Target, the (S)-ureidoglycine aminohydrolase cupin domain-containing protein of Listeria booriae: MSVLKVVKKPIIAKAVQFTGDNSFSINALIALCGSVDVYEECFFFKDGELFVRTLEGEFRVTKGSYVIKGNFNEFWAIKEHIFNETYEIT

Starting antibody Fv, with heavy (HC) and light (LC) chains each numbered sequentially (residues without a chain label are the target's): VH: QVQLQESGAELMKPGASVKLSCKTSGYTFTYYNMEWLKQRPGHGLEWVGEIDPLFGSTKYNEKFKGRATFTADTSSNMAYMQLSSLTTEDSAIYYCARMEGLGDIRPLYWGQGTSVTVSS VL: DIVMTQSPSSLSVSAGEKVTLSCKSSQSLLYEYLGRNFLAWYQQKPGQAPKLLIYGASTRYSGVPDRFTGSGSGTDFTLTISSVQAEDLAVYYCQNTRSSTPTFGAGTKLELK

Here is the predicted structure of the unmutated complex.
């Protein structure tokens, strides 16, 4: 058994910054998803907070976080400071 | 200014394949999905499908699945639709149209349309 | 797929008249959380590609004259032209923009007497 040393392949993705429960931010998420129906499958609000549905569960998307669409059409969220350290806007 | 320039009219035989092009300018090609639409007299507008030029991912209307193929060339800002196994029912005007990026506007900018005529 | 039904299929009016075009969807286009309807209206003049008039059921696209008014919610929508002008001769389409497979109505042809 050994620990692998790995380097992640650079993969282009699409991102939207969630700025809170407002129409601009939600319209941007709908655009990222492509339709309201896909948005509703992948995202919901509970007690005024946005959540993203993944195969591993439902995770909170905090205000200021970026929602990422990957090249396998998967969604996740990352806090703003981590996004700034790990992604480049091209 | 945003422009979508489609290829010229096509005269085709049943059973053949056609490839239509849509040359884009005036915007960043990978930021917006491209839609393809069919308009036949008496049948209104039908959505054929869309391509995300950033990922190359596609969605097709079930009516065209297996016969329509979308591609995008980001180096030339060109979108393509190939339609195979043509029948006379494929005779129509085909549009490329840019999906708008705020979620509530689908086609905003349209090409001029390409006429495809399929006759025996 | 959401079926979009437009009526009438055609109508003929004199310049200056008010017209109302109907569009009905088989399912609600309302996204209740935002109170937004995902419905668009297009104008297609002879020999031209469609042009966006209205999105979000009631919002005019930039440059669209204010004689065009979109209204309605849920499954029932209307496009009203308050004073029809000669350049309004066209076919008008509504479009479901809510679902992943967008669908159009069959259109309403507006003719001028």
């Amino acid at each position: 058994m050994s620990v692998l040393k790995v380097v992640k392949k650079p993969i282009i993705a699409k991102a939207v910054q969630f700025t809170g429960d407002n129409s601009f931010s939600i319209n941007a998420l709908i655009a990222l998803c492509g339709s309201v129906d896909v948005y509703e499958e992948c995202f919901f609000f509970k007690d005024g907070e946005l959540f993203v549905r993944t195969l591993e569960g439902e995770f909170r998307v905090t205000k200021g976080s970026y929602v990422i669409k990957g090249n396998f059409n998967e969604f996740w969220a990352i806090k703003e400071h981590i996004f700034n350290e790990t992604y480049e806007i091209t | 200014q945003v422009q979508l320039q489609e290829s010229g009219a096509e005269l085709m035989k049943p059973g053949a394949s056609v490839k239509l092009s849509c040359k884009t300018s005036g915007y960043t090609f990978t930021y917006y999905n491209m839609e393809w639409l069919k308009q036949r007299p008496g049948h209104g507008l039908e959505w054929v499908g869309e391509i995300d030029p950033l990922f190359g991912s596609t969605k097709y209307n079930e009516k065209f699945k297996g016969r329509a193929t979308f591609t995008a060339d980001t180096s030339s800002n060109m979108a393509y639709m190939q339609l195979s196994s043509l029948t006379t029912e494929d005779s129509a005007i085909y549009y490329c149209a840019r999906m708008e990026g705020l979620g509530d506007i689908r086609p905003l900018y349209w090409g001029q349309g390409t006429s495809v005529t399929v006759s025996s | 797929d959401i079926v979009m039904t437009q009526s009438p299929s055609s109508l003929s009016v004199s310049a200056g008249e008010k017209v109302t075009l109907s569009c009905k969807s088989s399912q609600s286009l309302l996204y209740e959380y935002l109170g937004r309807n995902f419905l668009a209206w297009y104008q297609q003049k002879p020999g031209q590609a469609p042009k966006l008039l209205i999105y979000g059921a009631s919002t005019r696209y930039s440059g669209v004259p204010d004689r065009f008014t979109g209204s309605g919610s849920g499954t029932d929508f209307t496009l009203t032209i308050s004073s029809v002008q000669a350049e309004d001769l066209a076919v008008y389409y509504c479009q479901n923009t809510r679902s992943s497979t967008p669908t159009f109505g069959a259109g309403t042809k507006l003719e001028l007497k």

Every structure and binding outcome here was computed rather than measured.

## Variant 1

The HC F55→L + LC F38→Y variant was predicted to bind better than the starting design. In CDR-H2, leucine kept the phenylalanine's contacts with A13 and K14 but traded G70 and N71 for I12 and K69. In CDR-L1, tyrosine stayed against V36 and left I30, while LC Y33 packed less extensively. The branched leucine may have fitted its site better, but neither change could be credited alone. This became the running best.

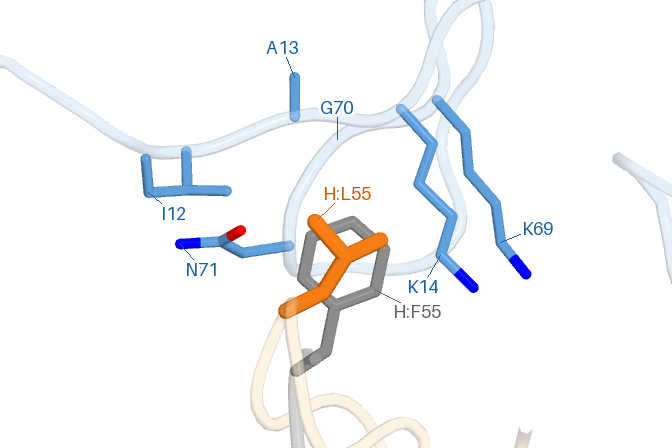
HC F55→L beside I12, A13, K14 and K69 to N71, with the old side chain gray, the new one orange and target residues blue. Each close-up shows one of several predicted models, with close polar atoms joined by dashes; the text follows the consensus of the predictions, so the two can differ.

## Variant 2

Compared with the running best, the binder carrying HC L54→F + LC S99→G showed essentially no change in predicted affinity. Phenylalanine lay against I12 and K14 as leucine had, and LC position 99 still only grazed S35 and D37. HC S57 gained a hydrogen bond to N73 while LC R98 lost its backbone bond to V36, perhaps an even trade. Neither change was kept.

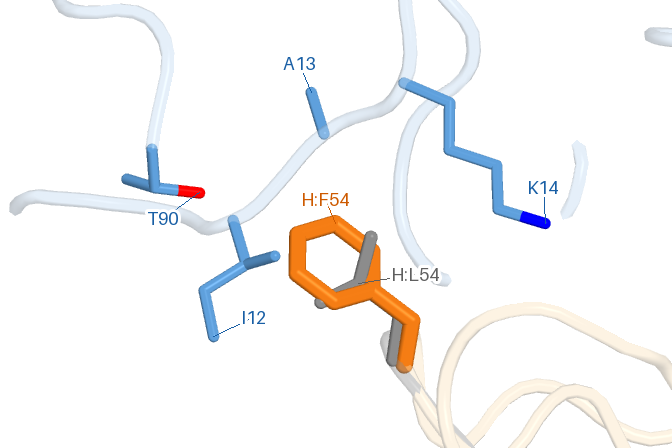
HC L54→F with I12, A13, K14 and T90.

## Variant 3

The LC Y33→T + LC R98→S variant might well bind less tightly than the running best, by the prediction. Threonine lost the tyrosine's hydrogen bond to D21 and its contact with I26. In CDR-L3, serine kept a backbone bond to D37 but gave up the hold on V36 and the salt bridges to D37 and E40. Removing a positive charge from that acidic patch was a plausible cost, though it was not isolated.

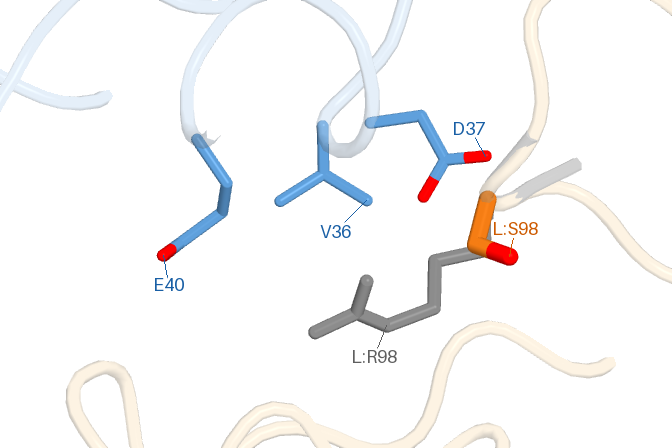
LC R98→S with V36, D37 and E40.

## Variant 4

The binder with HC M99→S was expected to bind more avidly than the running best. This CDR-H3 methionine had only brushed G34, and serine made no lasting contact, so the contacts did not explain the gain. The change was carried forward.

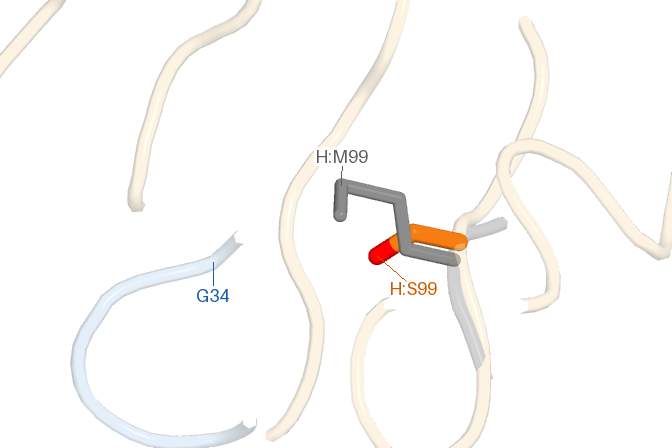
HC M99→S near G34.

## Variant 5

With HC L55→F + LC Y38→F, the modelled interaction was severely undermined. These changes restored both original phenylalanines. HC F55 touched N71 in place of K69, and LC F38 regained I30, so the interface hardly looked poorer. The result supported the pair from variant 1 without separating its members, and showed that added contact need not improve a prediction.

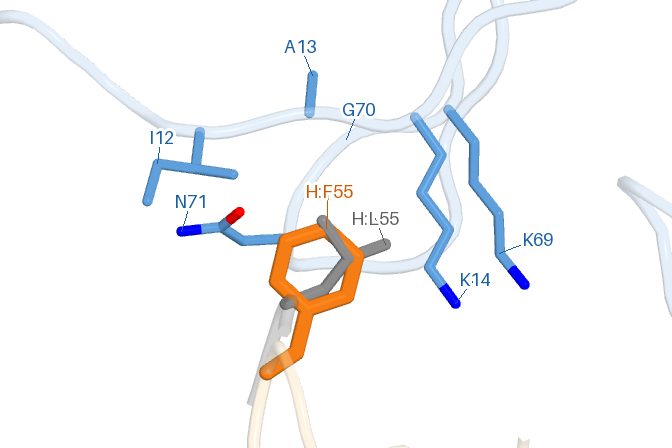
HC L55→F with I12, A13, K14 and K69 to N71.

## Variant 6

After LC Y33→V, predicted binding moved neither up nor down from the running best. Valine lost the hydrogen bond to D21 and barely reached I26. The tyrosine therefore seemed dispensable, which pointed to LC R98→S as the likelier culprit in variant 3. The running best stood.

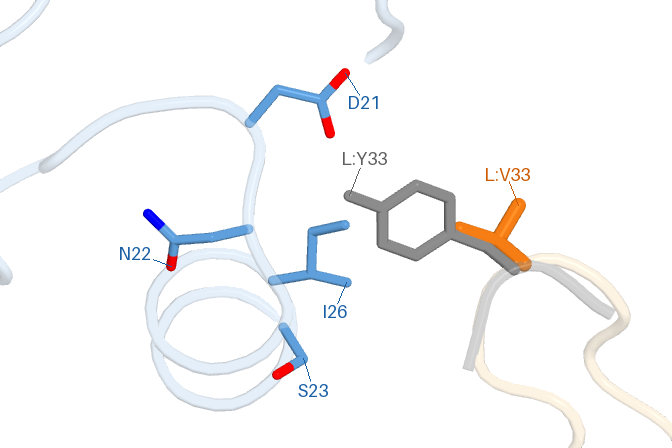
LC Y33→V with D21, N22, S23 and I26.

## Variant 7

The HC L55→R variant was predicted to bind worse. Arginine abandoned I12, A13 and K14, settling against G70 and N71 and hydrogen-bonding to the K69 backbone. The pose shifted, and although new contacts formed, the salt bridge from HC D52 to K14 broke. A positive charge was probably unwelcome so near the target's lysines.

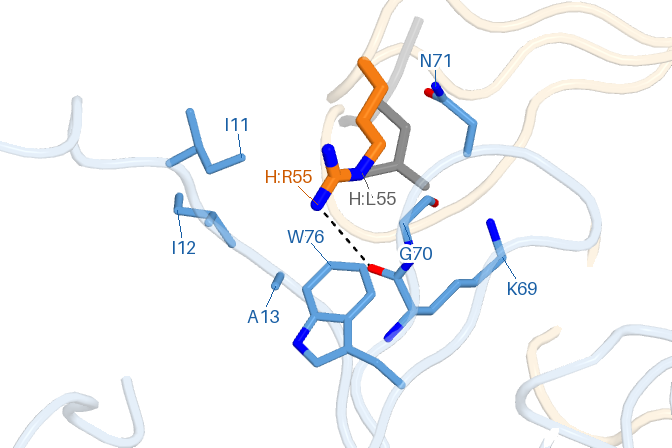
HC L55→R near I12, A13 and K69 to N71, with the old binder laid onto the new pose.

## Variant 8

Compared with the running best, the binder carrying LC L34→I showed a loss of predicted affinity. Leucine had rested on S23 and I26 of a target helix, whereas isoleucine only skimmed S23, N27 and I30. LC R36 also lost its hydrogen bond to N27, though HC L102 reached A31. Isoleucine branches closer to the backbone, so shape apparently mattered here as well as hydrophobicity.

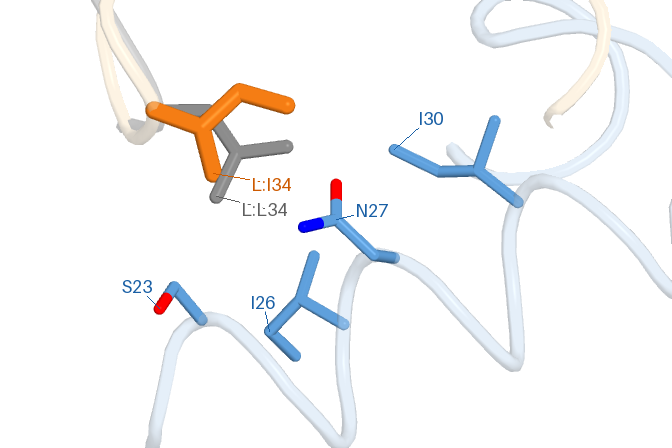
LC L34→I with S23, I26, N27 and I30.

## Variant 9

The HC S57→N + HC R106→P variant might well bind as tightly as the running best, according to the model. Where serine had scarcely met N71 and N73, asparagine lay against both and hydrogen-bonded to N73 and the G70 backbone. Proline gave up the arginine's bond to the G34 backbone. The effects may have cancelled, or both may have been small. Neither change was kept.

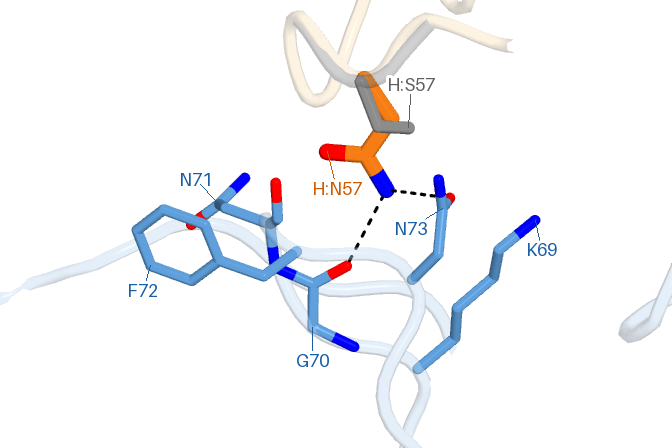
HC S57→N with the stretch from K69 to N73.

## Variant 10

The binder with LC Y38→P was expected to bind about as avidly as the running best, which stayed in place. Proline hardly touched V36, where tyrosine had packed, and LC R98 lost its backbone bond to that residue, while LC Y33 gained F45. A ring against V36 seemed inessential.

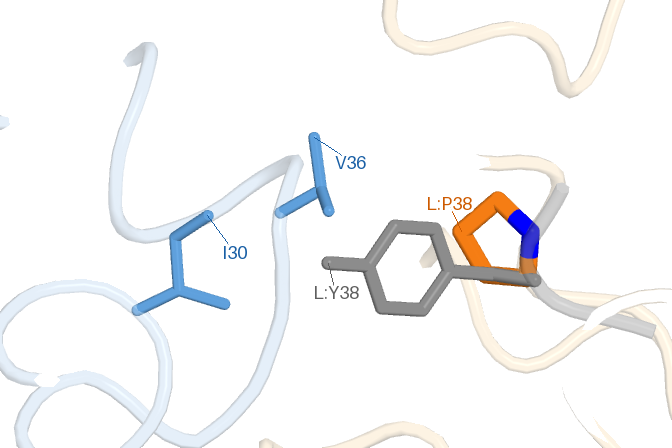
LC Y38→P with I30 and V36.

## Variant 11

With HC L55→K + HC R106→S, the modelled interaction was greatly weakened. Like arginine before it, lysine left I12, A13 and K14 for G70 and N71. Serine lost the bond to G34, and LC R98 lost its backbone bond to D37. Since variant 9 had tolerated losing HC R106, suspicion fell mainly on the charge at HC position 55.

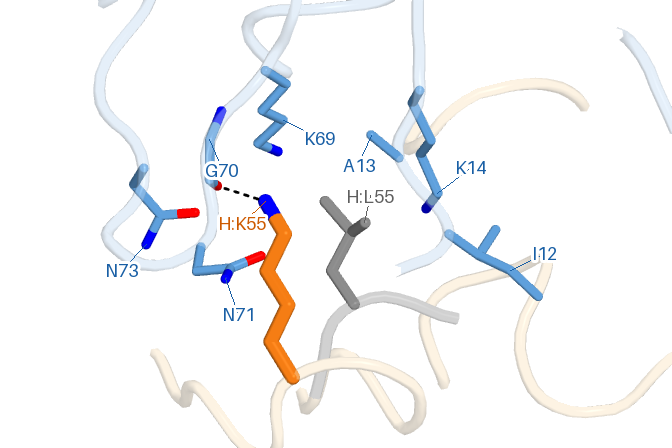
HC L55→K with I12, A13, K14, K69 to N71 and N73.

## Variant 12

After HC L55→I + LC Y33→H, predicted binding stayed about level with the running best. Isoleucine retained I12, A13 and K69, though not K14, consistent with a site that suited branched, nonpolar side chains. Histidine preserved the hydrogen bond to D21 and leaned on F45 instead of I26. Neither change was adopted.

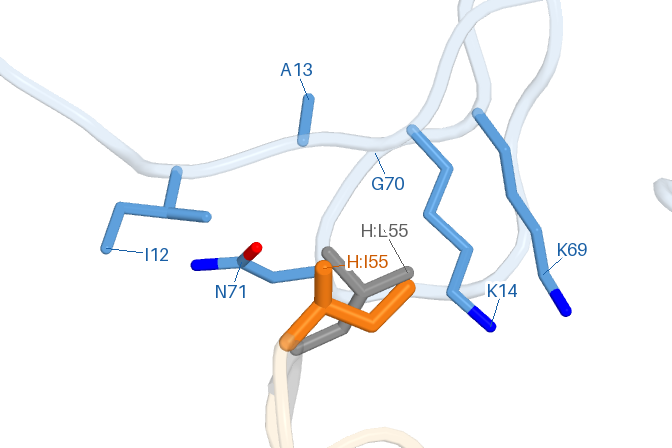
HC L55→I with I12, A13, K14 and K69 to N71.

## Variant 13

The HC L102→F + LC Y38→R variant was predicted to bind far worse. Leucine had sat against N27 and tyrosine against V36, but the new complex could not be modelled reliably, so its contacts were unknown. Extra bulk against the helix or a charge beside nonpolar V36 could have been responsible.

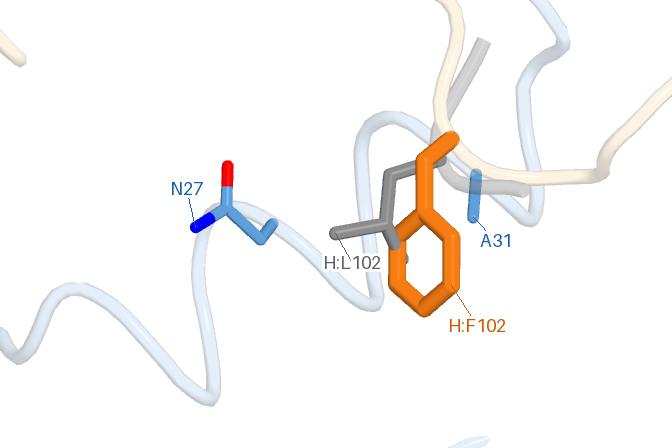
HC L102→F with N27 and A31.

## Variant 14

Compared with the running best, the binder carrying LC Y31→F + LC Y33→R showed a gain in predicted affinity. Phenylalanine kept I30, V36, Y39 and E40 and added I26, a largely nonpolar setting that may have had little use for a hydroxyl. Arginine replaced the hydrogen bond to D21 with a salt bridge and lay along I26 and F45. LC S100 also gained a backbone hydrogen bond to D37. Either change could have driven the gain, and both were carried forward.

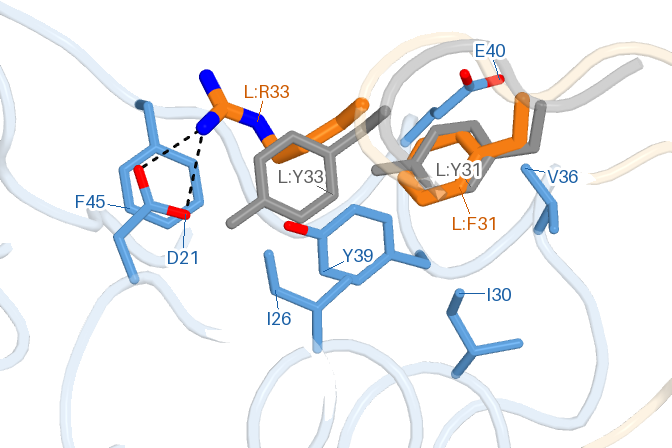
LC Y31→F + LC Y33→R with D21, I26, I30, V36, Y39, E40 and F45.

## Variant 15

The HC S57→N + LC Y38→L variant might well match the running best in predicted binding. Asparagine again bonded to N73 and the G70 backbone, and leucine took over the contact with V36. As in variant 9, the extra hydrogen bonds brought no net benefit, perhaps because they merely replaced bonds to water. Neither change was kept.

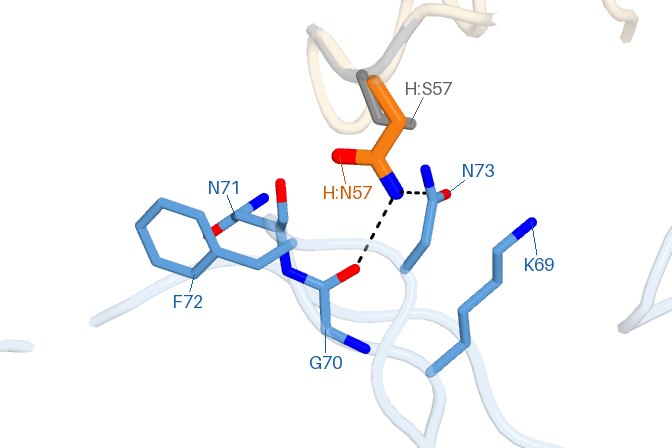
HC S57→N beside K69, G70, N71, F72 and N73.

## Variant 16

The binder with HC S57→L + HC G103→A was expected to bind about as avidly as the running best. Leucine rested on N73 and alanine on I30, where the original residues had barely reached the target. These added contacts appeared to matter little, and the running best stood.

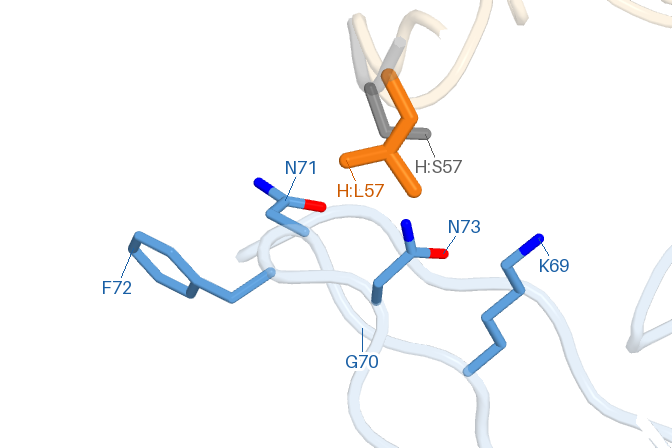
HC S57→L with the stretch from K69 to N73.

## The overall best

Variant 14 was the overall best, combining HC F55→L + HC M99→S + LC Y31→F + LC Y33→R + LC F38→Y. It was predicted to bind far better than the starting design, with a confidently modelled interface.

Final sequence: VH: QVQLQESGAELMKPGASVKLSCKTSGYTFTYYNMEWLKQRPGHGLEWVGEIDPLLGSTKYNEKFKGRATFTADTSSNMAYMQLSSLTTEDSAIYYCARSEGLGDIRPLYWGQGTSVTVSS VL: DIVMTQSPSSLSVSAGEKVTLSCKSSQSLLFERLGRNYLAWYQQKPGQAPKLLIYGASTRYSGVPDRFTGSGSGTDFTLTISSVQAEDLAVYYCQNTRSSTPTFGAGTKLELK

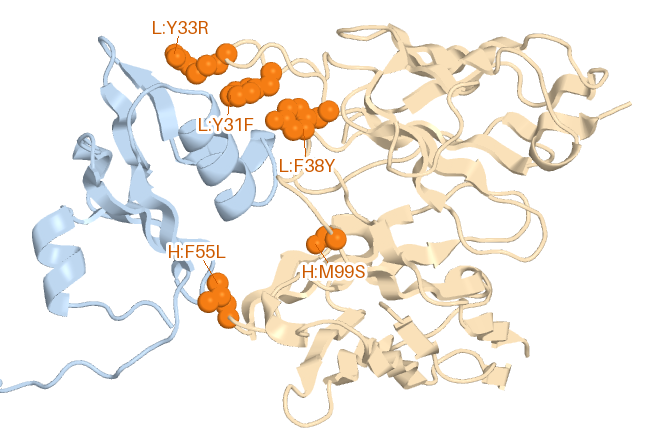
The final complex, with the target pale blue, the binder pale orange and side chains that differ from the start as orange spheres.

## What the predictions favored

In CDR-H2, the predictions favored leucine or isoleucine at HC position 55 against I12, A13 and K69, alongside the salt bridge from HC D52 to K14. On the light chain, they favored nonpolar LC F31 and LC L34 against the helix bearing I26, with positive charges facing the target's acids: LC R33 at D21 and LC R98 near D37 and E40. The support for LC positions 31, 33 and 98 came from paired changes. Serine was preferred to methionine at HC position 99, for reasons that remained unclear.

The predictions argued against a positive charge at HC position 55, isoleucine at LC position 34, and the pairings HC F55 with LC F38 and HC F102 with LC R38. Added contacts at HC positions 57 and 103 brought no evident gain.